# Designing a nanobody against a Streptomyces alpha-amylase inhibitor

The chemical problem at this site is how to cover an exposed sheet where aromatic and aliphatic side chains lie among hydroxyls and charges of both signs. A binder has to shield the greasy parts from water without leaving polar groups stranded. The target is an alpha-amylase inhibitor from Streptomyces, and the binder is a 122-residue nanobody. Every structure and effect on binding described here comes from computation, not experiment.

Target sequence: MRRFMRSTIVVSVAALAVAASGSAQAESQDDAGSRLAAPDCVTFSADWRYTFVTNDCSDTLTVKVVYRDGTDVPCRLAPPKALITFPGYGTSGNEVLGVDVC

Starting nanobody: QVQLVESGGGSAQPGGSLRLSCAVSGSTSDIVAYGWFRQAPGKQRELVARIITPNGKKNYADSVKGRFTISRDNGWNTVYLQSNSLKPEDSAVYYCNVQTVDGYSLDLDDYWGQGTQVTVSS

Folding the sequences together gives this model.
């Protein structure tokens, strides 16, 4: 039971839209009980030692790799054009299923 | 240790072409990305193009898509940047880069060449 909590804590500031010049919809990402697959502009390549993830999207994303055996890994920040790493699938029959946004 | 030597820089007219080369030697088995970055005066170094070794995927800066092509020879001893339709804003020092894994951490290490100047007349 991990991110189970709907951390709605960040929502309380909706009334203060005074100085925002960027039109960024800075929406706190709630985990609504479902994982969110990363956009198609995020790609990965995995071997038994490493999973390489690239963000070819225009936005900075926070992402994590999903494994068939449920291995949990910390989310990592991926700016535009970033190449970052996660653990590979190892030698015990695991598999990388994809990349989620956190 | 990885050693990188760039060549092929120089002057060009707008609309011209240059082909940059990077000779790669040393301990290359841990290289996971080969790339070109550039830095113009007063700007931060930016990615121009990259090849990801495991799957061959290429990434380009938006400003060079369709004009620049990264490639390599069969042995990964040389990485190229074919730079077509050059513009004055392409003027910069171009750096060859490789990124390596160390087998211990999830961090990538960077190796840099000394850089080669590209100057496009305005």
């Amino acid at each position: 039971m991990r991110r189970f909590m709907r951390s709605t804590i960040v929502v309380s500031v909706a009334a203060l839209a005074v100085a925002a010049s960027g039109s960024a919809q800075a929406e706190s990402q709630d985990d609504a009980g479902s994982r969110l697959a990363a956009p198609d502009c995020v790609t990965f390549s995995a071997d038994w030692r490493y999973t390489f993830v690239t963000n070819d999207c225009s936005d900075t994303l926070t992402v994590k790799v999903v494994y068939r055996d449920g291995t949990d890994v910390p989310c990592r920040l991926a700016p535009p054009k970033a190449l970052i790493t996660f653990p590979g699938y190892g030698t015990s029959g695991n598999e990388v299923l994809g990349v989620d946004v956190c | 240790q990885v050693q990188l030597v760039e060549s092929g820089g120089g002057s060009a007219q707008p609309g011209g072409s240059l082909r940059l080369s990077c000779a790669v030697s040393g301990s290359t088995s841990d290289i996971v990305a080969y790339g070109w970055f550039r830095q113009a005066p007063g700007k931060q170094r930016e990615l121009v193009a990259r090849i990801i070794t495991p799957n061959g995927k290429k990434n380009y800066a938006d400003s060079v898509k369709g004009r620049f092509t990264i490639s390599r020879d069969n042995g990964w001893n040389t990485v190229y940047l074919q730079s077509n339709s050059l513009k004055p804003e392409d003027s910069a020092v171009y750096y060859c880069n490789v990124q390596t894994v160390d087998g211990y951490s999830l961090d990538l290490d960077d190796y840099w060449g000394q850089g080669t100047q590209v100057t496009v007349s305005s």

Numbering runs sequentially along each chain and follows no antibody scheme. At the start, the binder's CDR3 lies against target Y50, F52, L83 and T85 through P87. CDR1 touches target F52, CDR2 reaches from target S45 to L83, and the framework meets target K81.

At each step, a script makes substitutions in the baseline, the best design so far. They carry forward only if the variant becomes the baseline.

## Step 1: position 102

We score D to L at position 102, and the verdict is a predicted loss. This CDR3 aspartate only grazes target Y50, and leucine finds no steady partner. The pose shifts, bringing binder R50 against target L83 but breaking the backbone hydrogen bond from binder S105 to target Y50. The aspartate may matter more for loop shape than for direct contact.

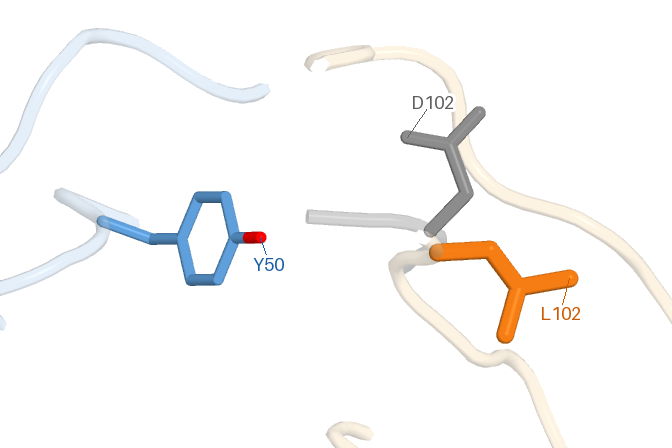
D to L at position 102 near target Y50, with the old side chain in gray, the new one in orange and target residues in blue. In every panel, a dashed line is a polar contact in that particular model; the description keeps to bonds found in a majority of the models.

## Step 2: positions 33 and 54

A to M at position 33 with P to A at position 54 likely disfavors complex formation strongly, and the model cannot place the binder reliably. In the baseline, binder A33 in CDR1 brushes target L83, while binder P54 in CDR2 rests on target F52. Methionine may crowd the interface, or alanine may cover too little of the ring.

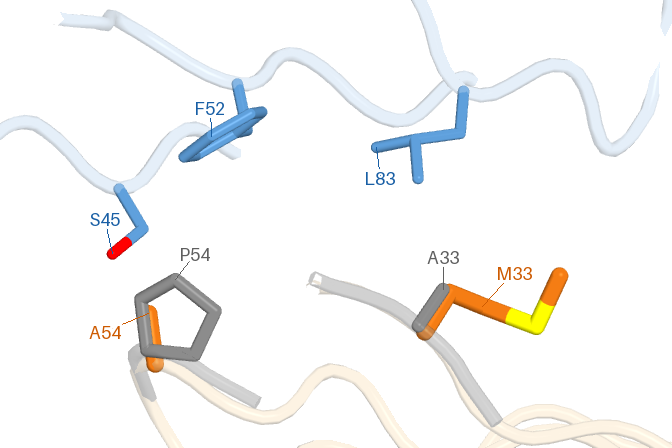
P to A at position 54 and A to M at position 33, with target S45, F52 and L83.

## Step 3: positions 59 and 101

Our calculations indicate that N to Y at position 59 with V to W at position 101 strongly disfavors the complex. No dependable pose emerges. Binder N59 in CDR2 sits at the edge of target T54 and D56, and binder V101 in CDR3 fits against target Y50 and F52. Either new ring could be too bulky.

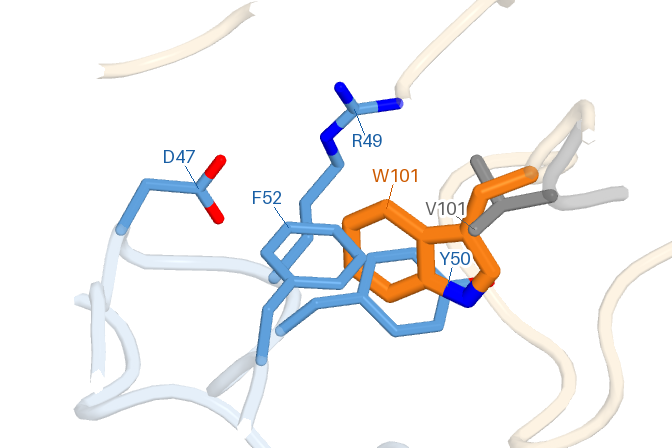
V to W at position 101, laid onto the baseline pose, with target D47, R49, Y50 and F52.

## Step 4: position 106

For L to K at position 106, the verdict is a large predicted loss, with no trustworthy pose. This CDR3 leucine nestles among target Y50, T85, F86 and P87, and forms a backbone hydrogen bond with T85. Lysine would bring a charge into largely nonpolar surroundings, and the cost of stripping away its water plausibly explains the result.

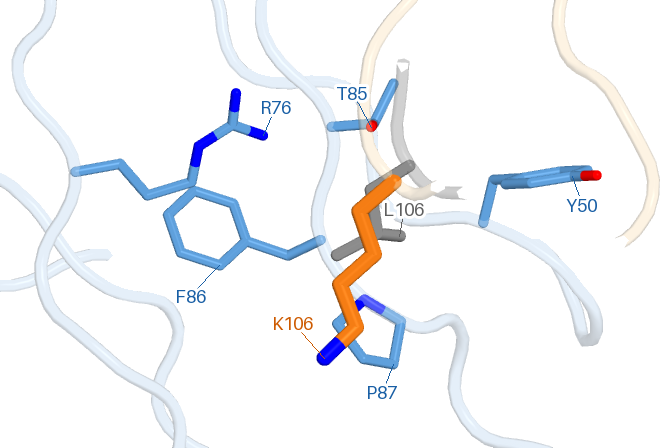
L to K at position 106, with target Y50, R76, T85, F86 and P87.

## Step 5: positions 55, 101 and 108

Together, N to D at position 55, V to A at position 101 and L to I at position 108 likely disfavor the modelled complex. In CDR2, binder D55 hydrogen-bonds to target S45, which asparagine only leans on. In CDR3, however, A101 keeps target Y50 but loses F52, and I108 keeps target T85 but loses L83. Binder Y60 also gives up its backbone bond to target K81. Thinner nonpolar coverage may outweigh the new hydrogen bond.

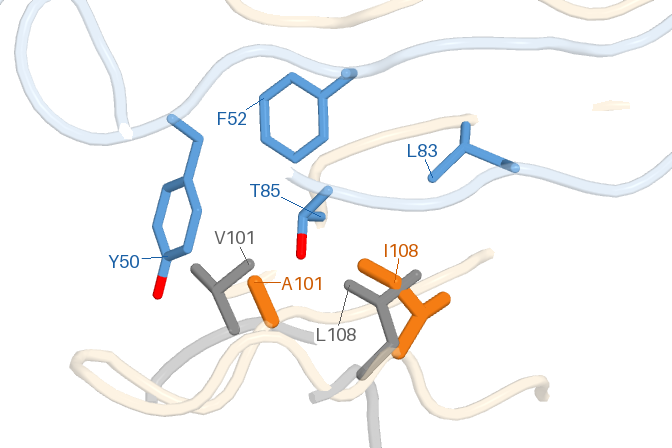
L to I at position 108 and V to A at position 101, with target Y50, F52, L83 and T85.

## Step 6: positions 59, 101 and 103

Our calculations indicate that combining N to H at position 59, V to R at position 101 and G to F at position 103 disfavors the complex. Binder H59 settles against target T54 and K81. Binder R101 forms a salt bridge with target D47 but leaves F52. Binder F103 merely skims target R49, lacking glycine's backbone bond to target Y50. The pose moves and binder L106 slips off target T85, so the added contacts seem to come at the expense of the existing fit.

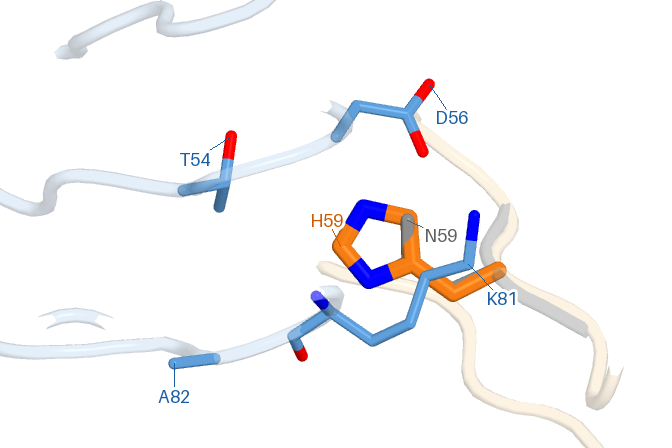
N to H at position 59, the old binder laid onto the new pose, with target T54, D56, K81 and A82.

## Step 7: position 105

Scoring S to D at position 105 gives a predicted loss. The CDR3 serine makes a backbone hydrogen bond with target Y50, whereas aspartate hardly reaches that residue. Although the bond uses the main chain, a new charge can alter how a loop sits, and this one gains no partner on the target.

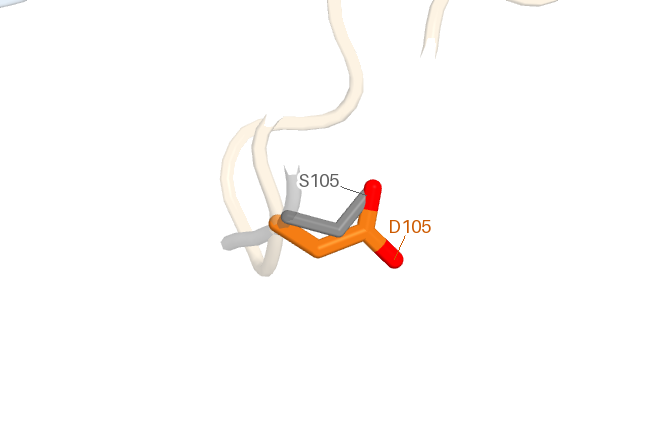
S to D at position 105, with no target residue close enough to be drawn.

## Step 8: position 29

S to F at position 29 likely favors complex formation in the model, and the variant becomes the baseline. Neither side chain holds a steady contact with the target, but neighboring binder D30 gains a salt bridge with target R49. The benefit appears indirect, perhaps because the ring changes how CDR1 is arranged.

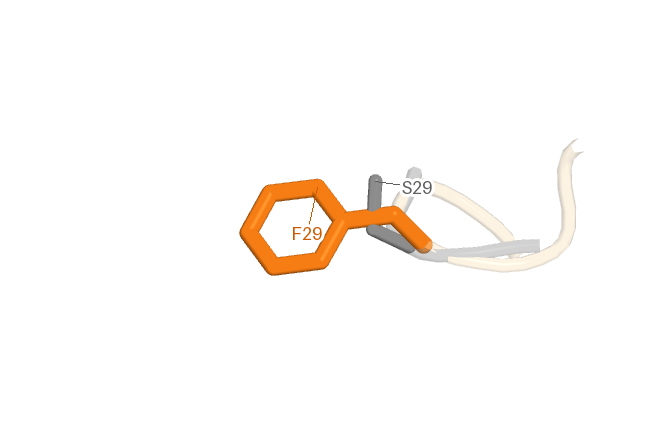
S to F at position 29, with no target residue close enough to be drawn.

## Step 9: positions 103, 104 and 107

Our calculations indicate that G to E at position 103, Y to E at position 104 and D to E at position 107 jointly disfavor the complex. Binder E103 pairs with target R49, but E104 and E107 have no lasting contact. Binder positions 103 through 105 lose their backbone bonds to target Y50, L106 loses its bond to target T85, and V101 leaves target F52. A salt bridge seems poor compensation for loosening so much of CDR3.

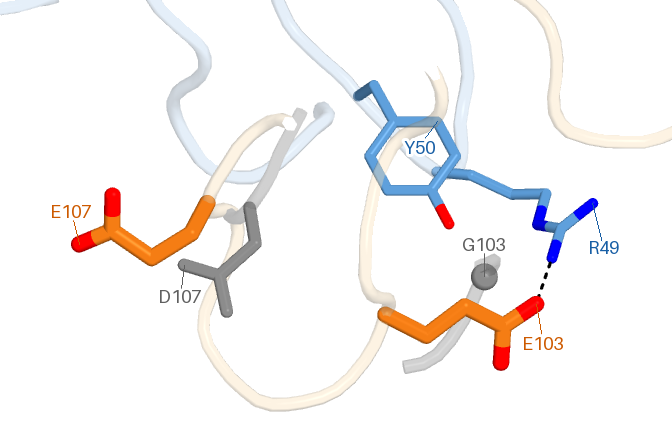
G to E at position 103 and D to E at position 107, with target R49 and Y50.

## Step 10: position 59

We score N to R at position 59, and the verdict is a large predicted loss. The binder's placement becomes uncertain. Asparagine only skirts target T54 and D56, so its contacts do not explain the effect. Arginine might be expected to pair with D56, but may be too long for the space.

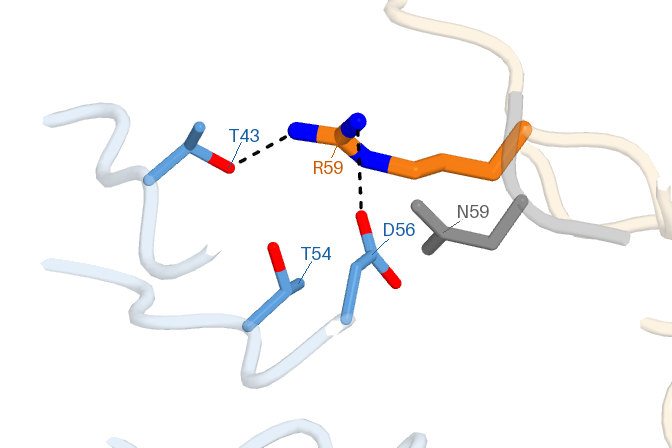
N to R at position 59, with target T43, T54 and D56.

## Step 11: positions 30 and 54

D to N at position 30 with P to V at position 54 likely favors the modelled complex, and both join the baseline. Binder N30 gives up the salt bridge with target R49, while V54 keeps proline's contact with target F52 and adds D47. Binder N55 gains a hydrogen bond to target S45, and N59 replaces binder I52 against target T54. Valine may let CDR2 settle more closely, though the two substitutions are not tested separately.

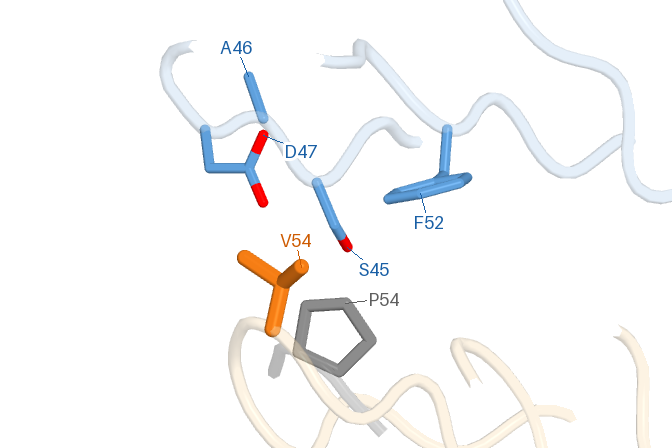
P to V at position 54, with target S45, A46, D47 and F52.

## Step 12: positions 103 and 108

Our calculations indicate that G to F at position 103 with L to F at position 108 strongly disfavors the complex, leaving no credible pose. In the baseline, binder G103 bonds through its backbone to target Y50, and L108 covers target L83 and T85. A ring could restrict the loop at the first position or overfill the space at the second.

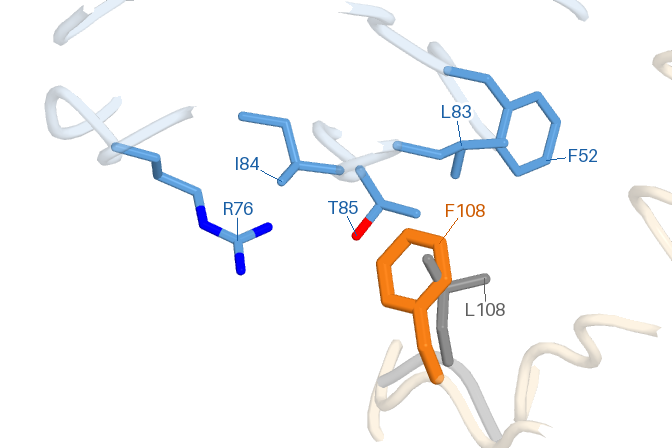
L to F at position 108, laid onto the baseline pose, with target F52, R76, L83, I84 and T85.

## Step 13: positions 53, 55 and 104

For T to A at position 53, N to D at position 55 and Y to E at position 104, the predicted verdict is neutral, so the baseline stands. Binder position 53 stays clear of the target, D55 preserves the hydrogen bond to target S45, and position 104 still only brushes target Y50. Binder K57 gains a bond to the backbone of target F44. That may offset V54 leaving target D47 and F52, and S105 losing its bond to target Y50.

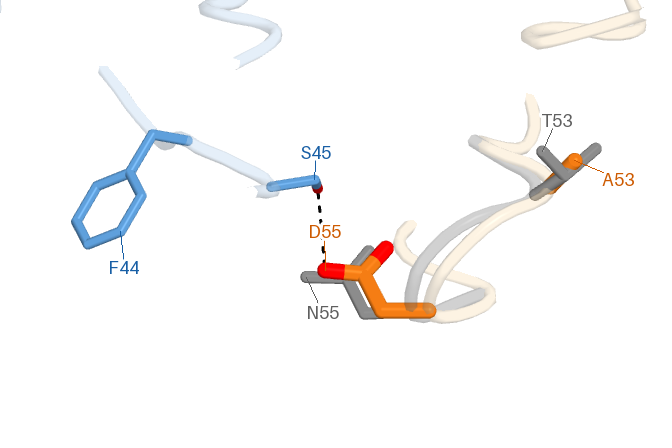
N to D at position 55 and T to A at position 53, the old binder laid onto the new pose, with target F44 and S45.

## Step 14: position 100

T to K at position 100 likely disfavors complex formation in the model. Neither residue has a steady target contact, yet binder V101 comes off target F52, G103 loses its bond to target Y50, and N55 sits less closely on target S45. A new bond from binder K57 to target T43 does not compensate. The threonine may help hold CDR3 in position.

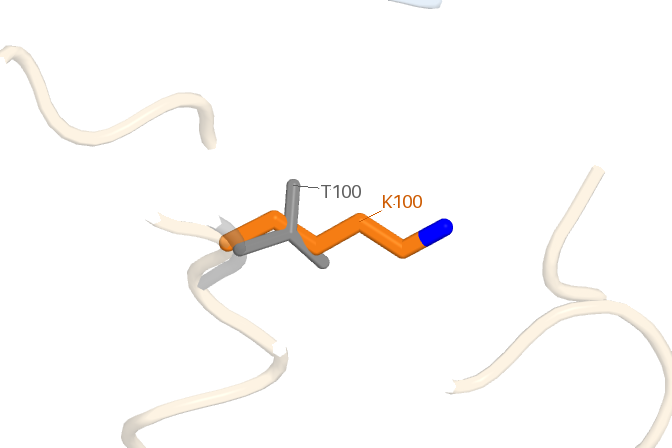
T to K at position 100, the old binder laid onto the new pose, with no target residue close enough to be drawn.

## Step 15: positions 50, 103 and 106

Our calculations indicate that R to F at position 50, G to W at position 103 and L to T at position 106 together strongly disfavor the complex. No reliable pose remains. Phenylalanine cannot replace binder R50's hydrogen bond to the backbone of target K81, tryptophan adds bulk beside target Y50, and threonine offers target F86 and P87 less nonpolar surface. Any of these could be responsible.

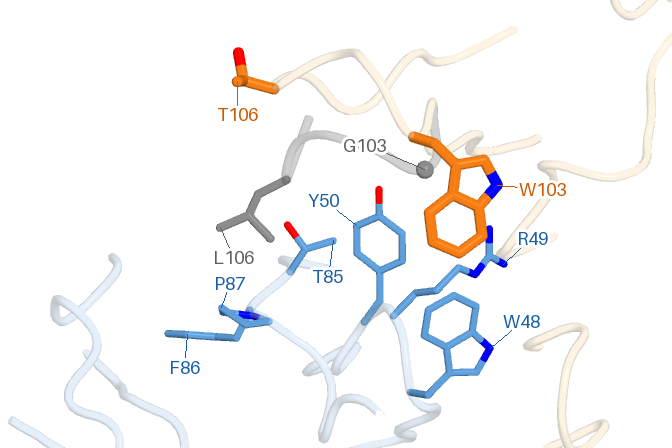
L to T at position 106 and G to W at position 103, laid onto the baseline pose, with target W48, R49, Y50, T85, F86 and P87.

## Step 16: positions 32, 55 and 109

We score V to A at position 32, N to D at position 55 and D to Y at position 109. The verdict is a predicted gain, and all three enter the baseline. Binder A32 still touches target F52, D55 keeps the bond to target S45, and position 109 remains out of steady contact.

Elsewhere, binder I52 reaches target F52, V54 adds target A46, and K57 bonds to the backbone of target F44. Binder G103 and S105 lose their bonds to target Y50, and L108 leaves target T85. A closer CDR2 fit may outweigh these losses, but no single substitution can take the credit.

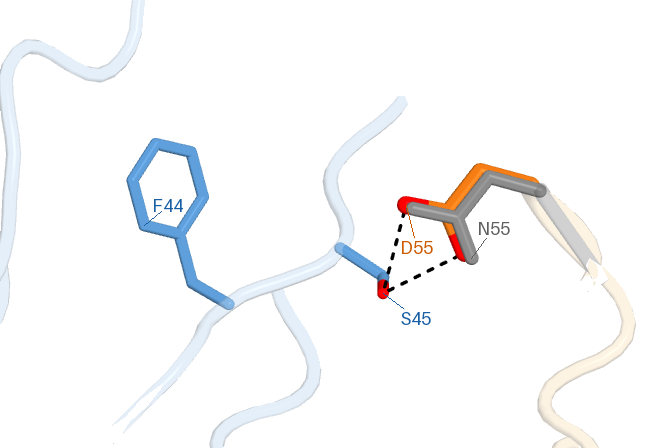
N to D at position 55, with target F44 and S45.

## Step 17: position 54

V to H at position 54 likely disfavors the modelled complex. Valine lies against target S45, A46, D47 and F52. Histidine keeps all but S45 and hydrogen-bonds to the backbone of A46, while binder I52 loses target F52. The larger, more polar ring may disturb the neighboring fit by more than its bond is worth.

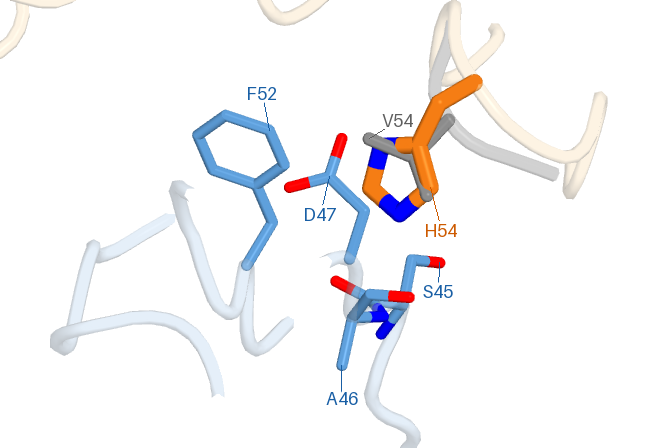
V to H at position 54, with target S45, A46, D47 and F52.

## Step 18: positions 50 and 52

Our calculations indicate that R to L at position 50 with I to N at position 52 strongly disfavors the complex. Binder L50 touches target A82 and L83 but cannot bond to the backbone of K81. Binder N52 keeps target F52 and loses L83. The pose shifts, drawing CDR1 toward target R49 and Y50 while binder V54 leaves target S45, A46 and D47. The original pair probably helps seat CDR2.

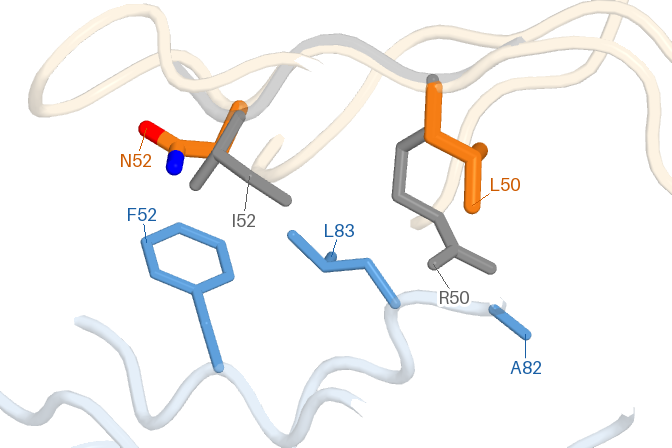
R to L at position 50 and I to N at position 52, the old binder laid onto the new pose, with target F52, A82 and L83.

## Step 19: positions 50 and 101

Scoring R to K at position 50 with V to F at position 101 gives a predicted loss. Lysine keeps the charge but only grazes target K81 and L83, without arginine's hydrogen bond. Binder F101 adds target R49 to Y50 and F52, and the bonds from binder G103 and S105 to target Y50 return. However, binder I52 loses target F52 and V54 loses target A46. This pairing seems to trade CDR2 fit for CDR3 contact.

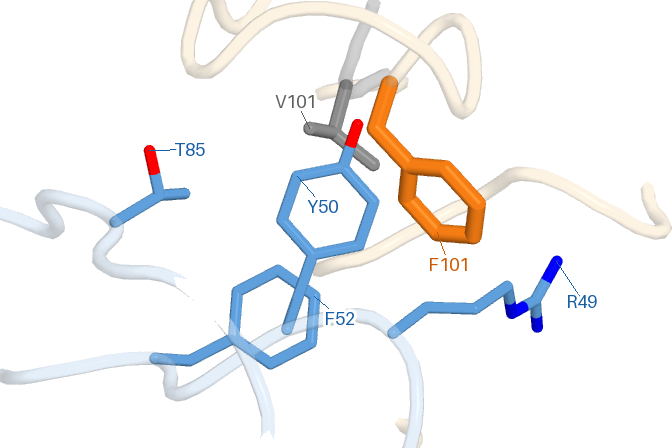
V to F at position 101, with target R49, Y50, F52 and T85.

## The resulting design

The best design comes from step 16. It has a confidently modelled interface and is predicted to bind far better than the start. It carries S to F at position 29, D to N at position 30, V to A at position 32, P to V at position 54, N to D at position 55 and D to Y at position 109.

Final nanobody: QVQLVESGGGSAQPGGSLRLSCAVSGSTFNIAAYGWFRQAPGKQRELVARIITVDGKKNYADSVKGRFTISRDNGWNTVYLQSNSLKPEDSAVYYCNVQTVDGYSLDLYDYWGQGTQVTVSS

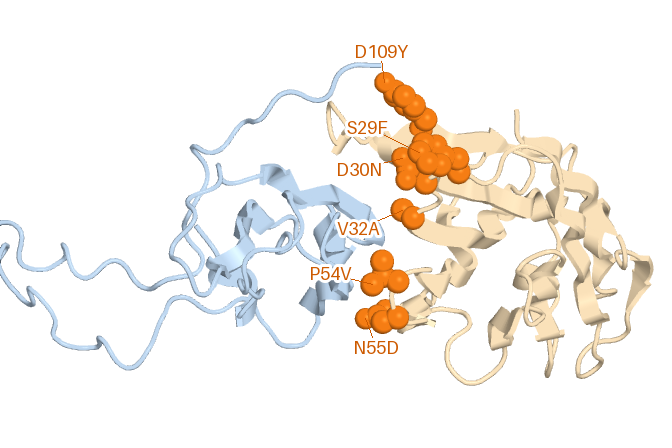
The whole final complex, with the target in pale blue, the binder in pale orange and the side chains that differ from the start as orange spheres.

## What this target wants from a binder

The predictions favor modestly sized nonpolar side chains over the sheet. Binder L106 covers target Y50, T85, F86 and P87, V101 spans target Y50 and F52, and L108 meets target L83 and I84. Binder A32, I52 and V54 gather around target F52.

Around this patch, they favor well-placed polar groups. Binder R50 and Y60 bond with target K81, N30 with target R49 and Y50, D55 with target S45, and K57 with the backbone of target F44. Binder D62 and K65 form salt bridges with target K81 and D56, respectively. Aspartate at binder position 55 appears in a loss, a tie and a gain, so its own advantage is unproven.

Single substitutions argue against lysine at binder position 106 or 100, arginine at 59, histidine at 54, leucine at 102 and aspartate at 105. Every replacement of binder R50, V101, G103 or L108 also fares worse, though always alongside other changes. An extra salt bridge or hydrogen bond does not ensure a predicted gain. Positions without steady contact matter too, as phenylalanine at binder position 29 shows, so the predictions favor judging each substitution by its effect on the whole interface.